# Side-chain requirements of a minibinder against an ABM domain-containing protein

The starting design is a 78-residue minibinder that sets two helices against a helical surface of its target, an ABM domain-containing protein. All structures and binding outcomes described here are a model's predictions, not experimental measurements.

Target sequence: MAVKAYLEITMQIPAENRKAAAKVYSDYRKPFLETIPGAESKALLVRDEDVQVLHGFDSIEHAEDYLKSEMFTKHVFPCLKPTWTADPEVRIFSVVG

Starting design: SEEVEREFREETKRVLAVADKIAALLPKPEAPQFYQEVYSKYGESSNASEFKREAEKVLAKYARKAKEYIAAGGKPNQ

Computed backbone of the complex, before any changes:
Amino acid sequence: MAVKAYLEITMQIPAENRKAAAKVYSDYRKPFLETIPGAESKALLVRDEDVQVLHGFDSIEHAEDYLKSEMFTKHVFPCLKPTWTADPEVRIFSVVG
Amino acid sequence: SEEVEREFREETKRVLAVADKIAALLPKPEAPQFYQEVYSKYGESSNASEFKREAEKVLAKYARKAKEYIAAGGKPNQ
Repeated sequence: MAVKAYLEITMQIPAENRKAAAKVYSDYRKPFLETIPGAESKALLVRDEDVQVLHGFDSIEHAEDYLKSEMFTKHVFPCLKPTWTADPEVRIFSVVG
Repeated sequence: SEEVEREFREETKRVLAVADKIAALLPKPEAPQFYQEVYSKYGESSNASEFKREAEKVLAKYARKAKEYIAAGGKPNQ
């Protein structure tokens, strides 16, 4: 139950597309937490400028594996792509403390 | 519980195997929405049996759409 890594996917999503993006997050939240190896947490973070999905993993390796997974590459990413106006920023962080 | 989650994961694999066959016959732009609807039933369901029943409704819906598309001269995965 320890988060050791965070995957941040930050997207430029105009207001008119926020509902659709939130629905993708909502539809995939439980499947992510229950089937993706190392998945520990998932949150949708919003501000006026952008939207971020913050994923907690038990390791950096599992965060990297998710980005290559069928769920992300074939399902989540294609559903989110129509909602953004620029390529997402993808960052992985180690948890130090 | 671990057993409930395991049953969910196993049922999901079976559902997705069928979904993959249906998706191969759909117009290519429809596949993301189809899978999203299938996965929404996972999130809405309390157990694997409920997920199976609700996911099967989505599978049947899109199987009919795929059949109609092909019958109208549509080309699979286009």

The binder's second helix supplies most of the interface, running from target Pro78 and Cys79 past Asp27 and Tyr28 to Glu34 and Thr35. Its first helix also reaches Glu34 and Thr35, and places binder Asp20 near the similarly charged target Glu70. In the loop after the second helix, binder Ser45 makes a backbone hydrogen bond to target Lys30. Each mutant is made from the running best, initially the starting design, and compared with it.

## Polar contacts at target Asp27 and Thr35

The mutation p.Gln36Ile replaces a second-helix glutamine that hydrogen-bonds to target Asp27 and rests against Tyr28 and Cys79. The mutant scores below the running best. The model cannot place it reliably, so its contacts are unknown, but a hydrocarbon side chain cannot supply the amide's hydrogen bond, which may explain the loss.

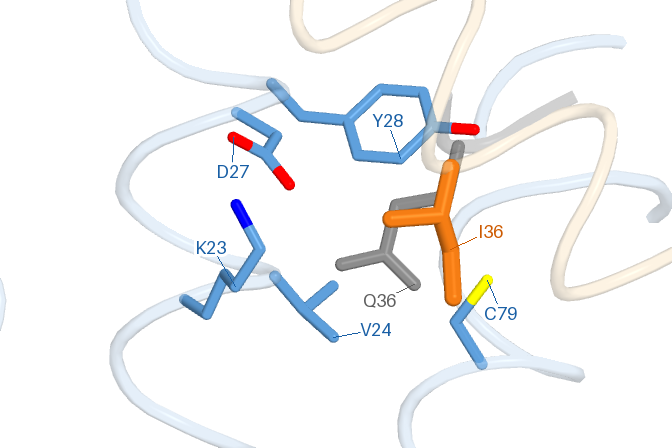
The p.Gln36Ile mutant overlaid on the earlier pose, with the old side chain in gray, the new one in orange and target residues, including Asp27, Tyr28 and Cys79, in blue. Dashes in these pictures mark polar contacts in a single prediction; the description keeps to bonds found in a majority of the models.

One turn along, p.Ser40Asn enlarges a serine that lies against target Asp27. By the model, this mutant is less likely to bind. No dependable complex emerges; the space beside Asp27 may accommodate a hydroxyl more easily than a larger amide.

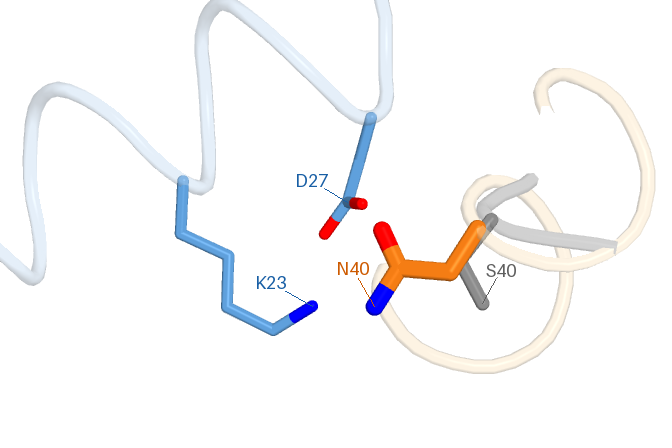
The p.Ser40Asn mutant overlaid on the earlier pose, beside target Lys23 and Asp27.

In the first helix, p.Arg9Asn shortens an arginine that contacts target Thr35. It scores below the running best, and its position on the target is uncertain. Asparagine is still polar but probably lacks the reach to span the gap.

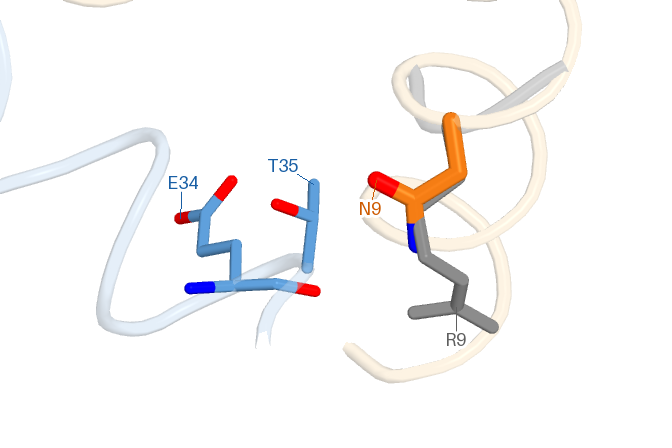
The p.Arg9Asn mutant overlaid on the earlier pose, near target Glu34 and Thr35.

## The surface around target Tyr28, Pro31 and His75

Binder Tyr42 lies across target Lys30, Pro31, Glu34 and Thr35 and hydrogen-bonds to Glu34. With p.Tyr42Arg, predicted binding becomes less likely. The model finds no reliable arrangement for this mutant. Arginine could in principle pair with Glu34, but it probably covers this patch less well than an aromatic ring.

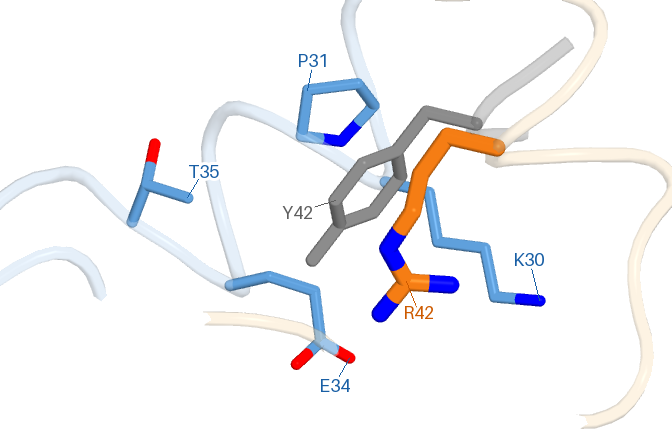
Close-up of p.Tyr42Arg with target Lys30, Pro31, Glu34 and Thr35.

Next to it, p.Gly43Val adds a side chain where glycine only grazes target Lys30. The mutant scores below the running best and has no well-defined placement. Valine is nonpolar and branches close to the backbone, so it may crowd the target without offering a polar interaction in return.

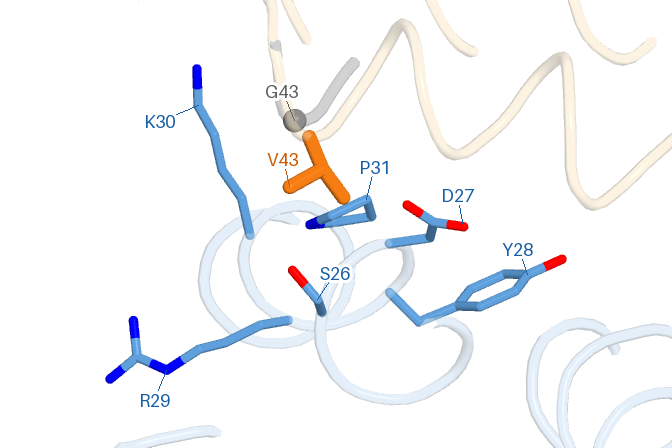
The p.Gly43Val mutant overlaid on the earlier pose, facing target Ser26 through Pro31.

The mutation p.Tyr39Leu removes a ring that nestles among target Tyr28, Pro31, Met71 and His75. The model rates this mutant less likely to bind and leaves its contacts unresolved. Leucine keeps the site hydrophobic, so its short, branched shape is a plausible cause.

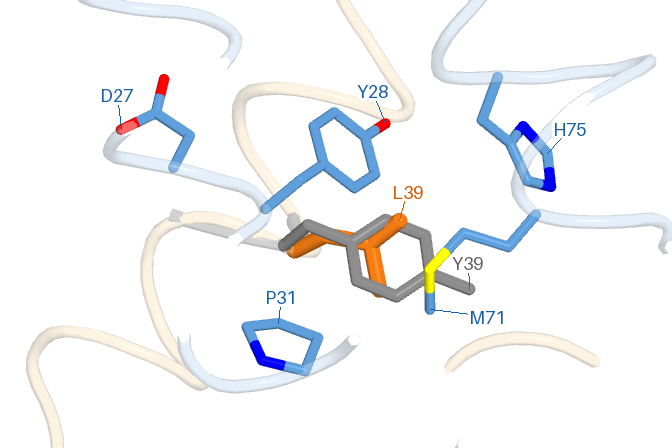
The p.Tyr39Leu mutant overlaid on the earlier pose, among target Tyr28, Pro31, Met71 and His75.

One turn earlier, binder Tyr35 leans on target His75, and p.Tyr35Thr trades it for a much smaller hydroxyl-bearing residue. The result scores below the running best. Its pose is unreliable, but threonine may be too short to reach the histidine, and it is also a relatively poor helix former.

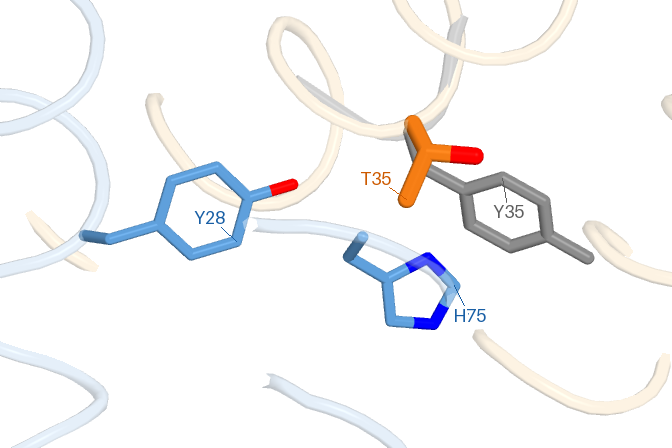
Close-up of p.Tyr35Thr with target Tyr28 and His75.

At the same position, p.Tyr35Gln replaces the ring beside target His75 with a flexible amide. This mutant is also less likely to bind, by the model, and cannot be placed with confidence. Glutamine is longer than threonine and suits helices, so the two results together point to the missing ring as the likely problem.

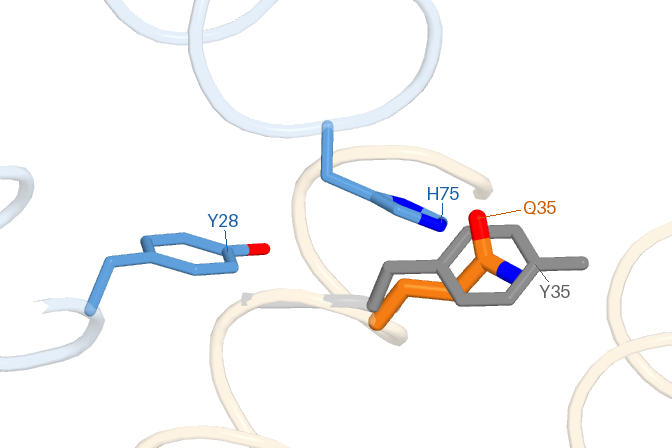
Close-up of p.Tyr35Gln with target Tyr28 and His75.

The mutation p.Gly43Ser puts a small polar side chain on the glycine that skims target Lys30. It scores far above the starting design and becomes the running best. Ser43 sits against target Asp27 and hydrogen-bonds to its backbone. Elsewhere, binder Arg9 gains a hydrogen bond to the backbone of target Glu34 and binder Gln36 reaches target Val24, while binder Tyr39 loses target Met71. Unlike valine, serine appears both small enough to fit and able to satisfy a backbone polar group.

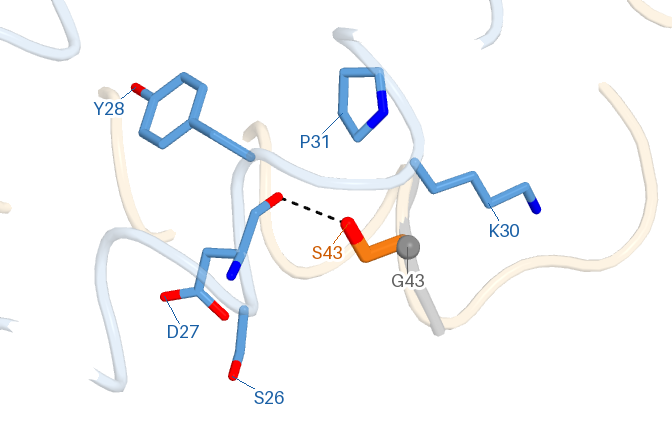
Close-up of p.Gly43Ser with target Ser26, Asp27, Tyr28, Lys30 and Pro31.

## The charged residues Glu34, Lys30 and Asp27 of the target

Binder Glu5, in the first helix, touches target Glu34, bringing two negative charges together; p.Glu5Lys reverses the binder's charge. The model finds this mutant more likely to bind, and Lys5 is carried forward with Ser43. The lysine still contacts Glu34, and binder Tyr39 regains target Met71. No salt bridge appears, so relief of repulsion is the simplest interpretation.

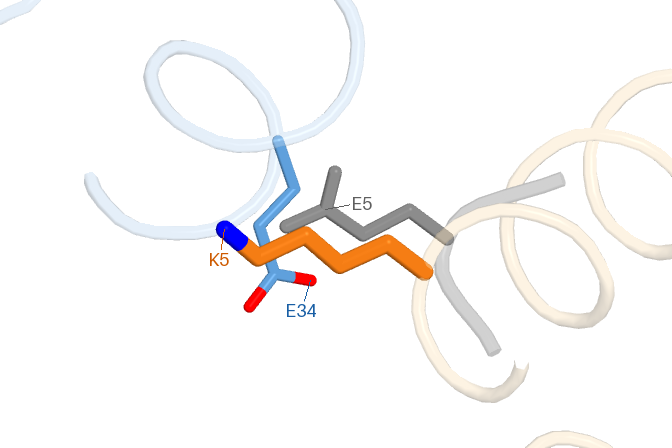
Close-up of p.Glu5Lys with target Glu34.

Nearby, p.Phe8Arg changes a phenylalanine that has only marginal contact with target Lys30 and Glu34. The mutant scores about level with the running best and is not kept. Arg8 forms a salt bridge with Glu34 but also approaches the positive Lys30, so attraction and repulsion may cancel.

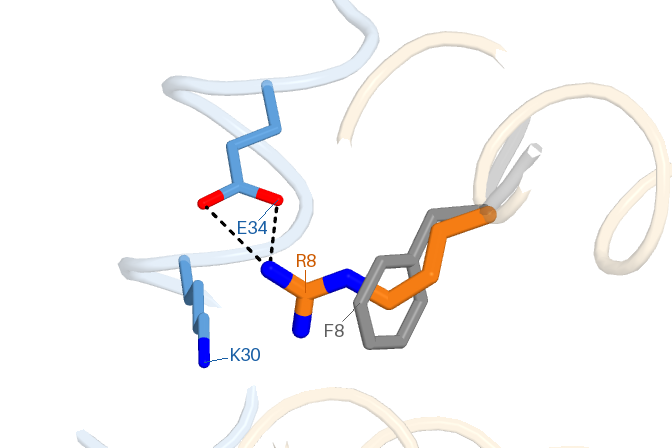
Close-up of p.Phe8Arg with target Lys30 and Glu34.

Binder Gln36 now contacts target Val24, Tyr28 and Cys79 while hydrogen-bonding to Asp27, and p.Gln36Phe puts an aromatic ring in its place. This mutant scores far below the running best, with no trustworthy pose. Like isoleucine, phenylalanine cannot make the hydrogen bond, and its bulk may also overfill the site.

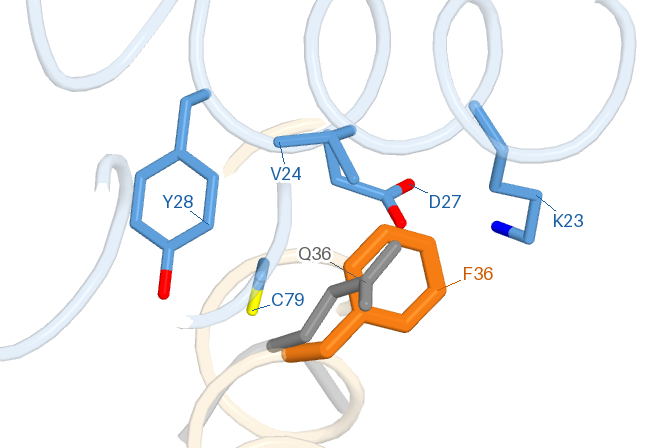
The p.Gln36Phe mutant overlaid on the earlier pose, among target Val24, Asp27, Tyr28 and Cys79.

With p.Phe8Met, a flexible, uncharged side chain replaces the ring at the fringe of target Lys30 and Glu34. The mutant scores above the running best, and Met8 joins Lys5 and Ser43. Methionine only brushes Lys30, so its contacts do not explain the gain.

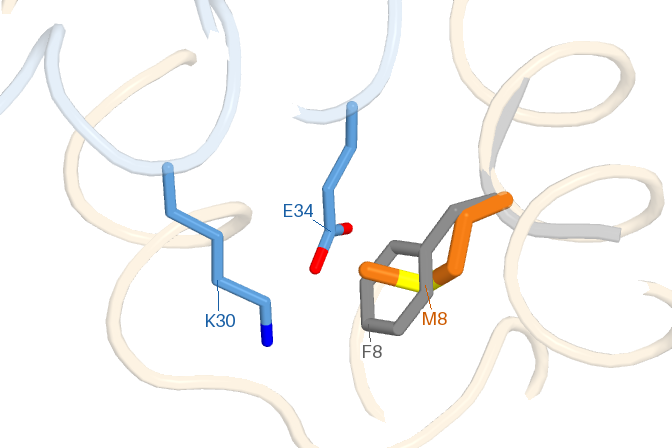
Close-up of p.Phe8Met with target Lys30 and Glu34.

## Packing against target Pro31 and Pro78

In this new background, p.Tyr42Arg again replaces the tyrosine that covers target Lys30, Pro31, Glu34 and Thr35 and hydrogen-bonds to Glu34. By the model, binding is less likely, and Tyr42 stays. Arg42 forms a salt bridge with Glu34 and touches Pro31 but gives up Lys30 and Thr35. Binder Ser40 gains a hydrogen bond to target Asp27, whereas binder Lys5 and Pro32 lose contact with target Glu34 and Cys79, respectively. The new polar interactions apparently do not repay the lost packing.

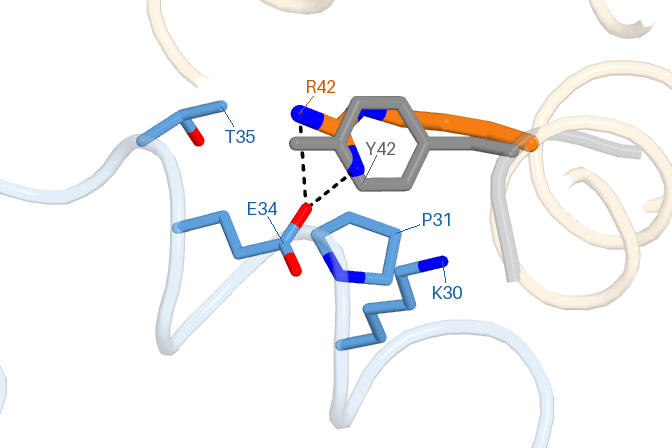
Close-up of p.Tyr42Arg beside target Lys30, Pro31, Glu34 and Thr35.

The mutation p.Tyr39Met puts an unbranched chain where tyrosine meets target Tyr28, Pro31, Met71 and His75. The predicted likelihood of binding is essentially unchanged, and the running best keeps Tyr39. Met39 retains only Tyr28 and Pro31. However, binder Leu16 now touches target His75, binder Asp20 forms a salt bridge with target Lys74, and binder Tyr35 makes a backbone hydrogen bond to target Tyr28. These gains may offset the losses. Methionine may also adapt to the site better than leucine, although the two are tested in different backgrounds.

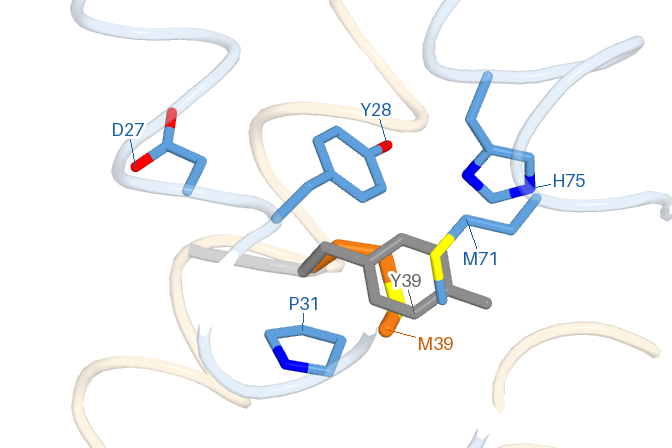
Close-up of p.Tyr39Met with target Tyr28, Pro31, Met71 and His75.

Early in the second helix, p.Pro32Glu replaces a proline resting on target Pro78 and Cys79. The mutant scores far below the running best. Glu32 keeps only Pro78, while binder Gln36 loses target Val24 and binder Tyr42 loses target Thr35. A carboxylate probably suits this nonpolar patch poorly, and the more distant losses suggest that the helix shifts.

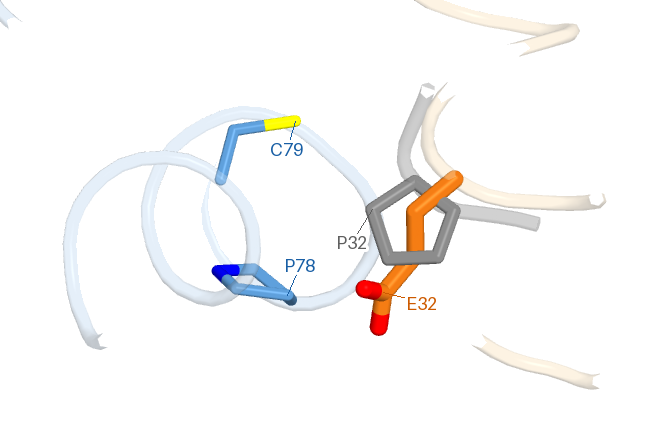
Close-up of p.Pro32Glu with target Pro78 and Cys79.

## The interface as a whole

The best design overall is p.Glu5Lys/p.Phe8Met/p.Gly43Ser, which scores far above the starting design and has a confidently predicted interface.

Final design: SEEVKREMREETKRVLAVADKIAALLPKPEAPQFYQEVYSKYSESSNASEFKREAEKVLAKYARKAKEYIAAGGKPNQ

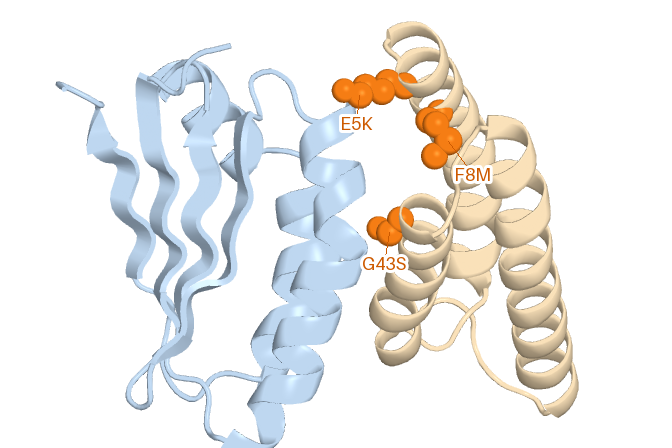
The final complex, with the target in pale blue, the binder in pale orange and the side chains that differ from the start as orange spheres.

The predictions favor a binder whose second helix carries the interface, combining closely fitted polar groups with broad packing. Around target Asp27, they favor the amide of binder Gln36 and small serines at positions 40 and 43, the latter bonding to the target backbone. For packing, they favor binder Pro32 on target Pro78 and Cys79, binder Tyr35 on target His75, and binder Tyr42 across the patch around target Pro31 and Glu34. Binder position 39 accepts tyrosine or methionine. On the first helix, the preferred residues are a long arginine at position 9, lysine rather than glutamate at position 5 and, for unclear reasons, methionine at position 8.

The model disfavors a negative charge at binder positions 5 and 32, hydrophobic replacements at 36 and 43, asparagine at 9 and 40, leucine at 39, and loss of the rings at 35 and 42. A salt bridge to target Glu34 is not enough to improve predicted binding when it brings a like charge near target Lys30 or comes at the cost of packing.